Client: My target is a bacterial nitrate/sulfonate/bicarbonate ABC transporter ATP-binding protein: MSTAVVLDAVSKSFAGTAIFREFSLTVSTGEFVAVVGASGTGKTTLLHLIAGLEHPDAGVVHTAGGAPRLGVVFQQPRLLDWISVRKNVELAVEAAALNTDGVDAILDSVGLGGYADTFPSLLSGGQRQRVAVARAFAVQPELMLLDEPFSALDEITGRRLRLLLQELWLQRPLSGLLVTHNPLEAALLADRVIVLSGRPAFVTREYVINLPRPRSPEDPALFDASRRIVADLL

The starting design is an 81-residue minibinder: MSDFLKEIIKLLDDLDIEVIIFFLFSEDNFFLHVQTSNGGEFALVRKGNKLKIIINGEEYVVEVEDYKDILEEFKKRVKRR

The two are predicted to dock like this:
């Protein structure tokens, strides 16, 4: 099995504060990994290191092919409010050197049919996050990075978006890294869950989620998996 | 990371401009959504030898080699949100 991402003995400090010290993590090709930890444990720094926006102070960060096509979803969708929904997605697709003819179909697939000419300020928070998800998948990513993508949403909206993300991933399996504080969504979405603790951050526990997809939030086995993860966070 | 992407990230940092959204495909193809220290936002889209700058609802296309002077100028033009 090949690897999509390797962090090998990575150290990183920011503003004099050590975030990682000799930290290691691997993500296999086609694997969806969730990283669970409290706010401030370095989860966003981890994503920035993988994306190449930050460089390690020591150690090695390696990605398959050196520069994989990235899809990114952040907690705040961060849309450009003065251009349309369509244009927000098209800018990323254009940067990926892809044809934009399919953008409206992708917006339809995330439940935003008819909103392509709408401006983001007129959308709900859930709708804005669906645009961000559409944008991330529209670039045909090899590696998907997700930073707390559901945490600003109410429970029902967040549940719908998590199920949508699962469906999109099943149609086109990817390598993925989800950063979250929520053990239930980690168990719902990921093949493997890594628990981060401490400052500097380190892996305290790792879980393999052996549940077939698609997974349901109503499945007792899913609740059992998430409860094991919760126990290790305490 | 490519030489150009490293240089533009470094320049943005030197100008106190934070990258808040990114899609990175190659040194020649990327999208950055950035925010200045006073809250102004703009986007940088590189496609080959052209750099597209999207600021205050307007699009500007420049040659990639001109990026340093142009980023300094466009930081001044960005409206506070």
């Amino acid at each position: 099995m090949s690897t999509a991402v390797v962090l090998d003995a990575v150290s990183k400090s920011f503003a004099g504060t050590a975030i990682f010290r000799e930290f290691s993590l691997t993500v296999s090709t086609g694997e969806f990994v969730a990283v669970v930890g409290a706010s401030g444990t370095g989860k966003t720094t981890l994503l920035h290191l993988i994306a190449g926006l930050e460089h390690p102070d020591a150690g090695v960060v390696h990605t398959a092919g050196g520069a994989p096509r990235l899809g990114v979803v952040f907690q705040q969708p961060r849309l450009l409010d003065w251009i349309s929904v369509r244009k927000n997605v098209e800018l990323a697709v254009e940067a990926a050197a892809l044809n934009t003819d399919g953008v409206d179909a992708i917006l339809d697939s995330v439940g935003l049919g008819g909103y392509a000419d709408t401006f983001p300020s007129l959308l709900s928070g859930g709708q804005r996050q669906r645009v961000a998800v559409a944008r991330a998948f529209a670039v045909q990513p090899e590696l998907m990075l997700l930073d707390e993508p559901f945490s600003a949403l109410d429970e029902i909206t967040g549940r719908r978006l998590r199920l949508l993300l699962q469906e999109l991933w099943l149609q086109r399996p990817l390598s993925g890294l989800l950063v979250t504080h929520n053990p239930l969504e980690a168990a719902l979405l990921a093949d493997r869950v890594i628990v981060l603790s401490g400052r500097p951050a380190f892996v305290t526990r790792e879980y393999v989620i052996n549940l077939p997809r698609p997974r349901s939030p109503e499945d007792p086995a899913l609740f059992d998996a998430s409860r094991r993860i919760v126990a290790d966070l305490l | 990371m490519s030489d150009f992407l490293k240089e533009i990230i470094k320049l943005l940092d030197d100008l106190d401009i934070e990258v808040i959204i990114f899609f990175l495909f190659s040194e020649d193809n990327f999208f950055l959504h950035v925010q200045t220290s006073n809250g102004g936002e703009f986007a940088l889209v590189r496609k080959g030898n052209k750099l597209k700058i999207i600021i205050n609802g307007e699009e500007y296309v420049v040659e990639v080699e001109d990026y340093k002077d142009i980023l300094e100028e466009f930081k001044k033009r960005v409206k506070r949100r």

Where does it sit?

Consultant: Its first strand lies across a largely nonpolar patch formed by the target's L53, L70 to F74, A92, A95, A96 and V139. Neighboring strands reach the target's L80 and L91 and the charged R78, K87 and E94. All structures and binding effects here are computed, not measured.

Client: Take F to V at position 25 and H to F at position 33. The binder's F25 rests against target R69, A95, A96 and V139, while H33 contacts R78 and L80 and hydrogen-bonds to the R78 backbone.

Consultant: Predicted affinity decreases, and no reliable pose emerges. Valine may be too short to fill the ring's place, but the two substitutions cannot be separated.

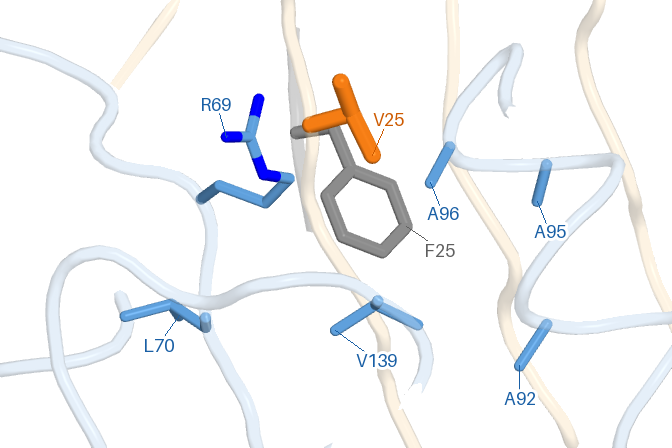
F to V at position 25, with the old side chain gray, the new one orange and target residues, including A95, A96 and V139, blue. In every panel, a dashed line is a polar contact in that particular model; a bond that most other predictions lack is treated as absent in the text.

Client: What about F to A at position 31 and K to Y at position 52? F31 touches target L91, and K52 pairs with target E94, close to the like-charged K87.

Consultant: This variant scores below the starting design, with its placement uncertain. Losing either the nonpolar cover over L91 or the salt bridge could be responsible.

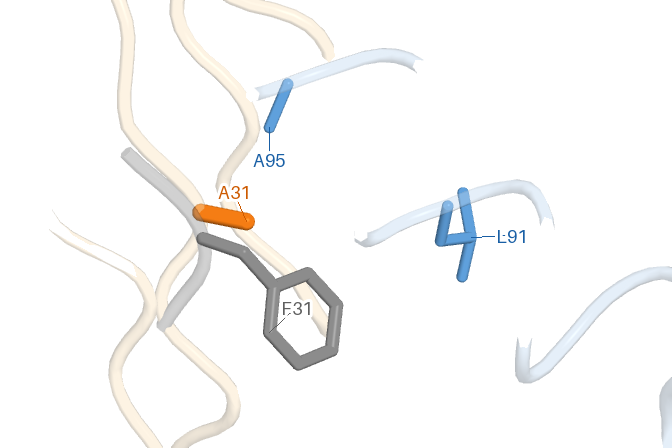
F to A at position 31, beside target L91 and A95.

Client: And V to I at position 19, which grazes target L53, with F to H at position 31, against L91?

Consultant: The modelled interaction gets weaker, again without a dependable pose. Histidine keeps a ring, but a smaller, more polar one that may suit leucine poorly.

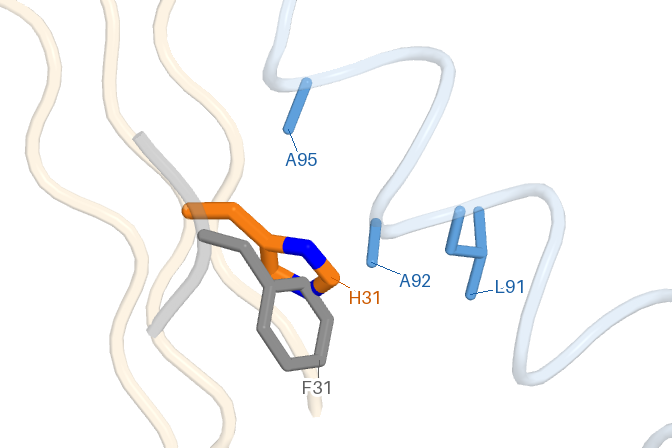
F to H at position 31, near target L91, A92 and A95.

Client: Consider I to L at position 21 and N to R at position 29. I21 lies against target F74 and R78; N29 only brushes A95 and A97.

Consultant: Predicted affinity increases, so this becomes the working design. L21 keeps the same partners, while R29 lies along target A95 and A97 and hydrogen-bonds to the E94 backbone. Arginine's reach plausibly helps, though leucine may contribute too.

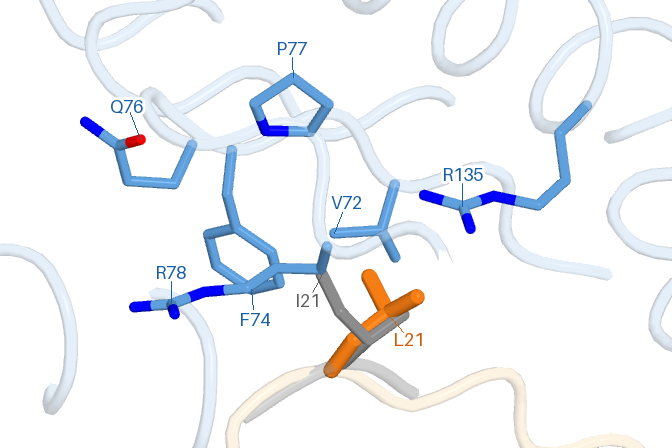
I to L at position 21, near target F74 and R78.

Client: How about F to L at position 25, over the target's A95, A96 and V139, and I to Y at position 55, at the fringe of target W82?

Consultant: The pair is predicted to be deleterious. L25 no longer reaches V139, Y55 remains peripheral, and the salt bridges to target K87 and E94 disappear. As with valine, a smaller side chain at 25 may underfill the site.

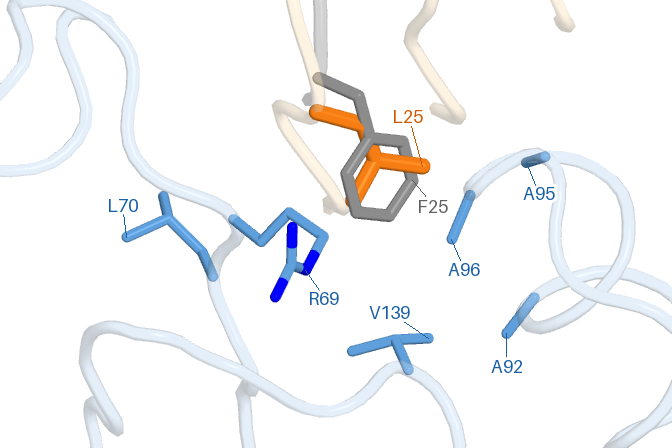
F to L at position 25, facing target R69, A95, A96 and V139.

Client: Now F to Y at position 31, against target L91, and E to D at position 41, which by now only skims target L79 and W82.

Consultant: This scores above the working design and replaces it. Y31 still covers L91, and D41 remains marginal. Elsewhere, the binder's R29 gains a hydrogen bond to the target's A95 backbone, and I54 reaches target I83. Keeping a large aromatic ring at 31 probably preserves packing, but the source of the gain is unclear.

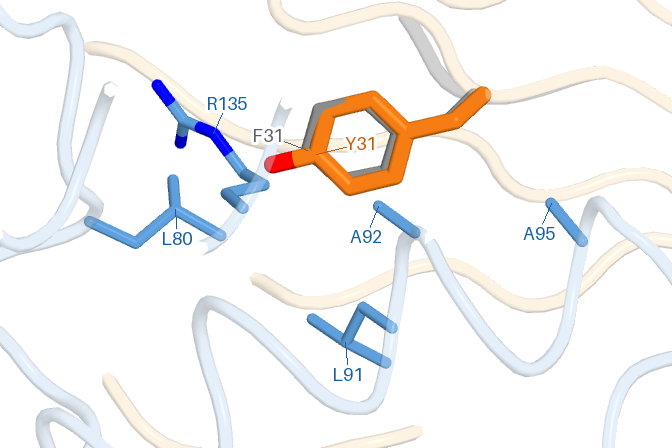
F to Y at position 31, among target L80, L91, A92 and R135.

Client: What happens with H to F at position 33 and N to E at position 56? H33 lies on target R78 to L80, bonding to the R78 backbone, and N56 is just within reach of target W82.

Consultant: Predicted affinity decreases sharply. F33 keeps the packing but cannot make that hydrogen bond, and E56 adds charge without gaining a partner. The binder's K52 loses target E94, and I54 loses L80 and I83. These diffuse changes do not single out either substitution.

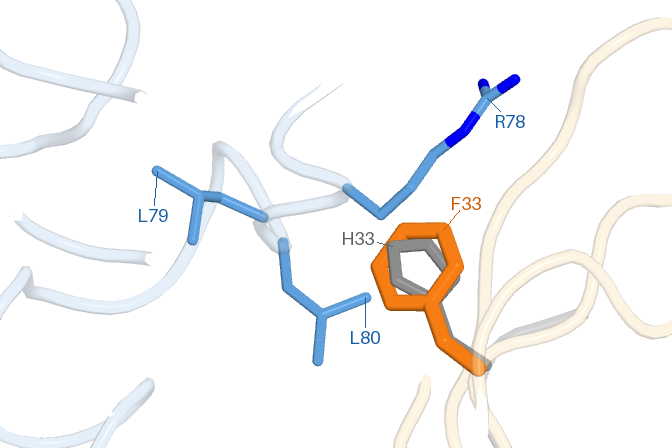
H to F at position 33, alongside target R78, L79 and L80.

Client: Take F to H at position 23 and N to Y at position 56, by target W82. F23 nestles among target G71, V72, A92, R135, A136 and V139.

Consultant: The modelled interaction gets weaker. H23 hydrogen-bonds to the V72 backbone but loses A92, R135 and V139, while Y56 settles against W82. The new contacts apparently cannot make up for poorer filling of a mostly nonpolar pocket.

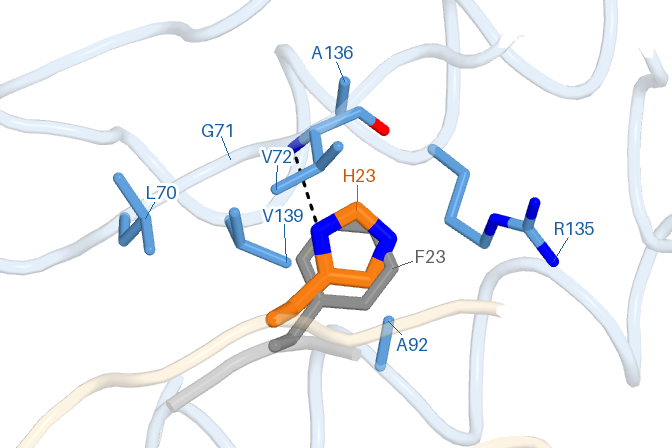
F to H at position 23, surrounded by target V72, A92, R135, A136 and V139.

Client: And I to V at position 54 with K to L at position 79? I54 touches target L80, I83 and L91; K79 has no lasting target contact.

Consultant: That is predicted to be neutral, so the working design stays. V54 keeps only L91, and L79 finds no steady partner. The binder's L24 gains a backbone hydrogen bond with target L70, which might offset the lost packing.

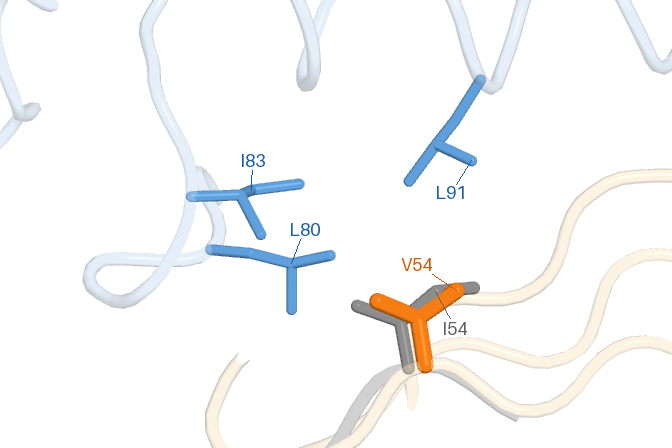
I to V at position 54, near target L80, I83 and L91.

Client: How about F to N at position 22 and E to K at position 59? F22 contacts target H48, A51, L53, V72 and F74, and E59 forms a salt bridge with target K87.

Consultant: The variant scores far below the working design and has no trustworthy pose. Asparagine is small and polar for that greasy patch, and lysine would put a positive charge beside K87. Either could be costly.

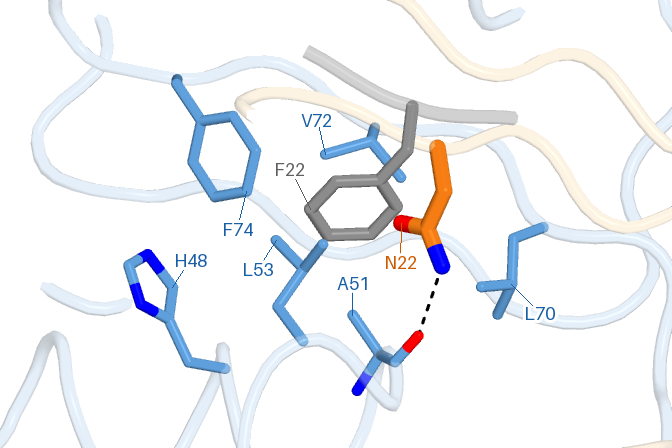
F to N at position 22, by target A51, L53, V72 and F74.

Client: What of M to L at position 1, resting on target L53 and H55, and F to L at position 30, which hardly meets target A95?

Consultant: Predicted affinity is essentially unchanged, and neither is kept. L1 only grazes target H55 and G66, and L30 stays marginal. These edge positions seem to contribute little.

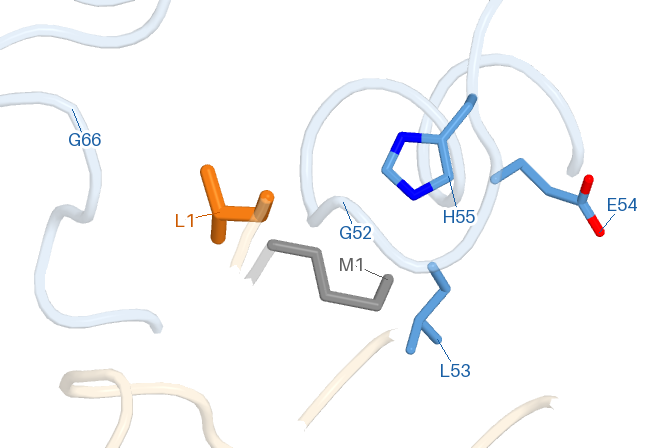
M to L at position 1, near target L53, H55 and G66.

Client: Consider L to W at position 21, against target F74 and R78, and Y to M at position 31, against L91.

Consultant: The modelled interaction gets much weaker. W21 adds target R135 and M31 retains L91, but the binder's F33 site, still histidine here, loses target L79, and I54 loses L80 and I83. Tryptophan's bulk may displace the sheet, or position 31 may miss its aromatic ring.

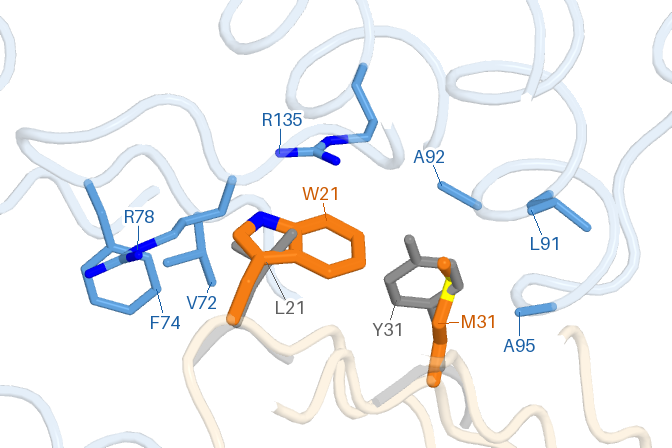
L to W at position 21 and Y to M at position 31, with target F74, R78, L91 and R135.

Client: And F to R at position 22 with F to V at position 25? Those rings cover the target's L53, V72 and F74, and its A95, A96 and V139, respectively.

Consultant: This is predicted to be strongly deleterious, with no credible pose. It probably strips two nonpolar anchors at once, putting charge in one site and a short side chain in the other.

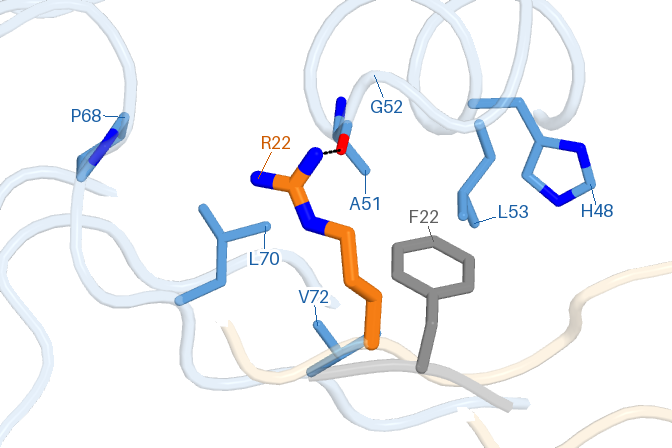
F to R at position 22, near target A51, L53 and V72.

Client: Take F to M at position 22, in that L53 patch, and H to F at position 33, where histidine bonds to the target's R78 backbone.

Consultant: Predicted affinity increases, and this becomes the working design. M22 contacts target L53, V72 and F74, while F33 covers R78 to L80. Backbone hydrogen bonds form from binder M22 to target V72 and from I20 to F74, and E18 bonds to target Q75. Flexible, nonpolar methionine may let the strands pair more closely. F33 also appeared in two variants with lower predicted affinity, so its own effect is unresolved.

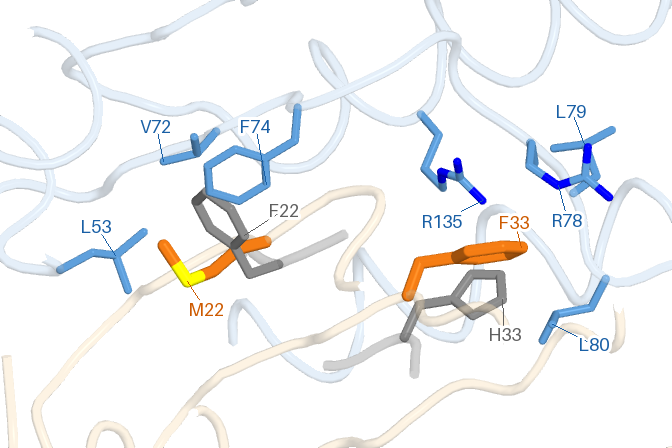
F to M at position 22 and H to F at position 33, with target L53, V72, F74, R78 and L80.

Client: What about I to L at position 20 and L to I at position 24? I20 makes backbone hydrogen bonds with target F74 and Q75, and L24 with L70.

Consultant: It scores below the working design. Those bonds vanish: L20 keeps only target R78, and I24 barely reaches L70 and its surroundings. Even isomeric side chains can apparently upset strand pairing through their different branching.

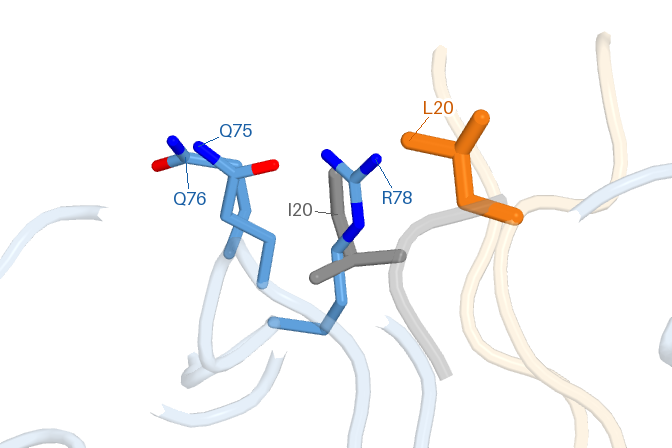
I to L at position 20, beside target Q75, Q76 and R78.

Client: How about L to P at position 21, now touching target V73, and L to M at position 24, paired with target L70?

Consultant: Predicted affinity decreases steeply. P21 shifts to target L53, M24 only skims it, and the backbone bonds to L70 and F74 are lost. Proline lacks a backbone NH and fits strands poorly, making it the likelier cause.

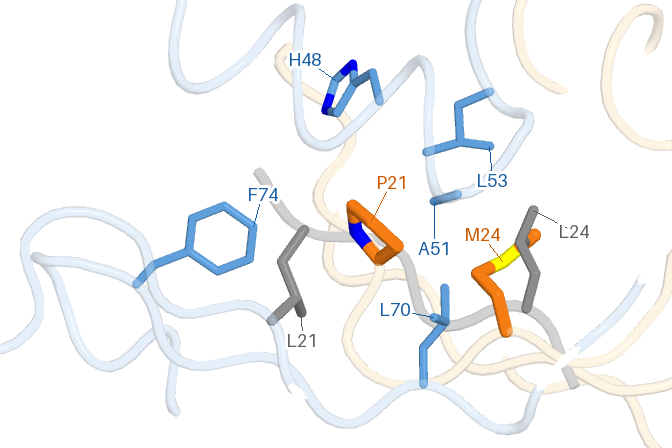
L to P at position 21 and L to M at position 24 near target L53, L70 and F74, with the old binder overlaid on the new pose.

Client: And I to M at position 54, on target L80, I83 and L91, with E to L at position 59, paired with target K87?

Consultant: The modelled interaction gets far weaker. M54 retains only L91, and L59 has no stable contact. Valine at 54 gave up the same packing in a neutral variant, which suggests the missing salt bridge matters more.

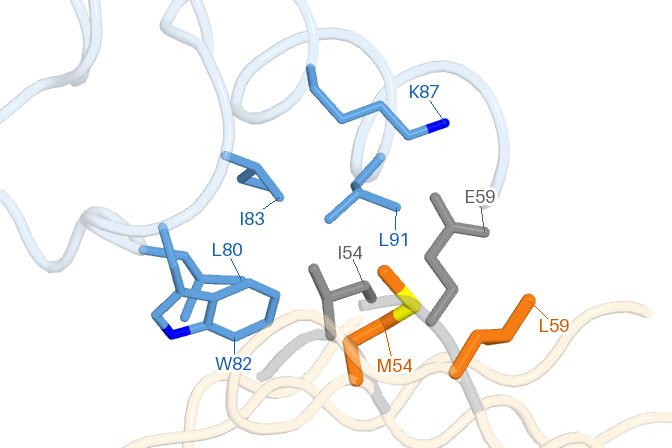
I to M at position 54 and E to L at position 59, with target L80, I83, K87 and L91.

Client: Which design comes out best overall?

Consultant: The one carrying L21, M22, R29, Y31, F33 and D41. It scores far above the start in predicted affinity, with a confidently modelled interface: MSDFLKEIIKLLDDLDIEVILMFLFSEDRFYLFVQTSNGGDFALVRKGNKLKIIINGEEYVVEVEDYKDILEEFKKRVKRR

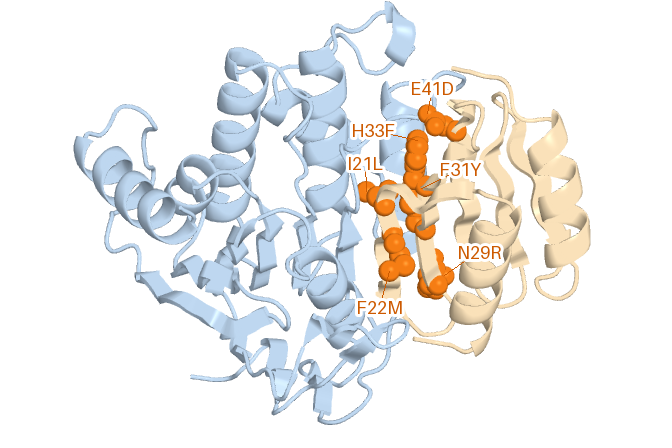
The whole final complex, with the target pale blue, the binder pale orange and side chains that differ from the start as orange spheres.

Client: So what does this target want from a binder?

Consultant: The predictions favor a strand at binder positions 20 to 24 that pairs with the backbone of target L70 to Q75, with I20 and L24 retained. They favor a nonpolar residue such as methionine at 22, phenylalanine at 23 and 25 to fill the hollows around target V139, and a large aromatic at 31 over L91. Around that core, they favor arginine at 29 reaching the target's E94 and A95 backbone, and an acid at 59 facing K87.

They disfavor proline or great bulk at 21, polar or charged residues at 22, smaller side chains at 23, 25 and 31, and loss of the acid at 59. Since the substitutions came in pairs, each preference remains an inference.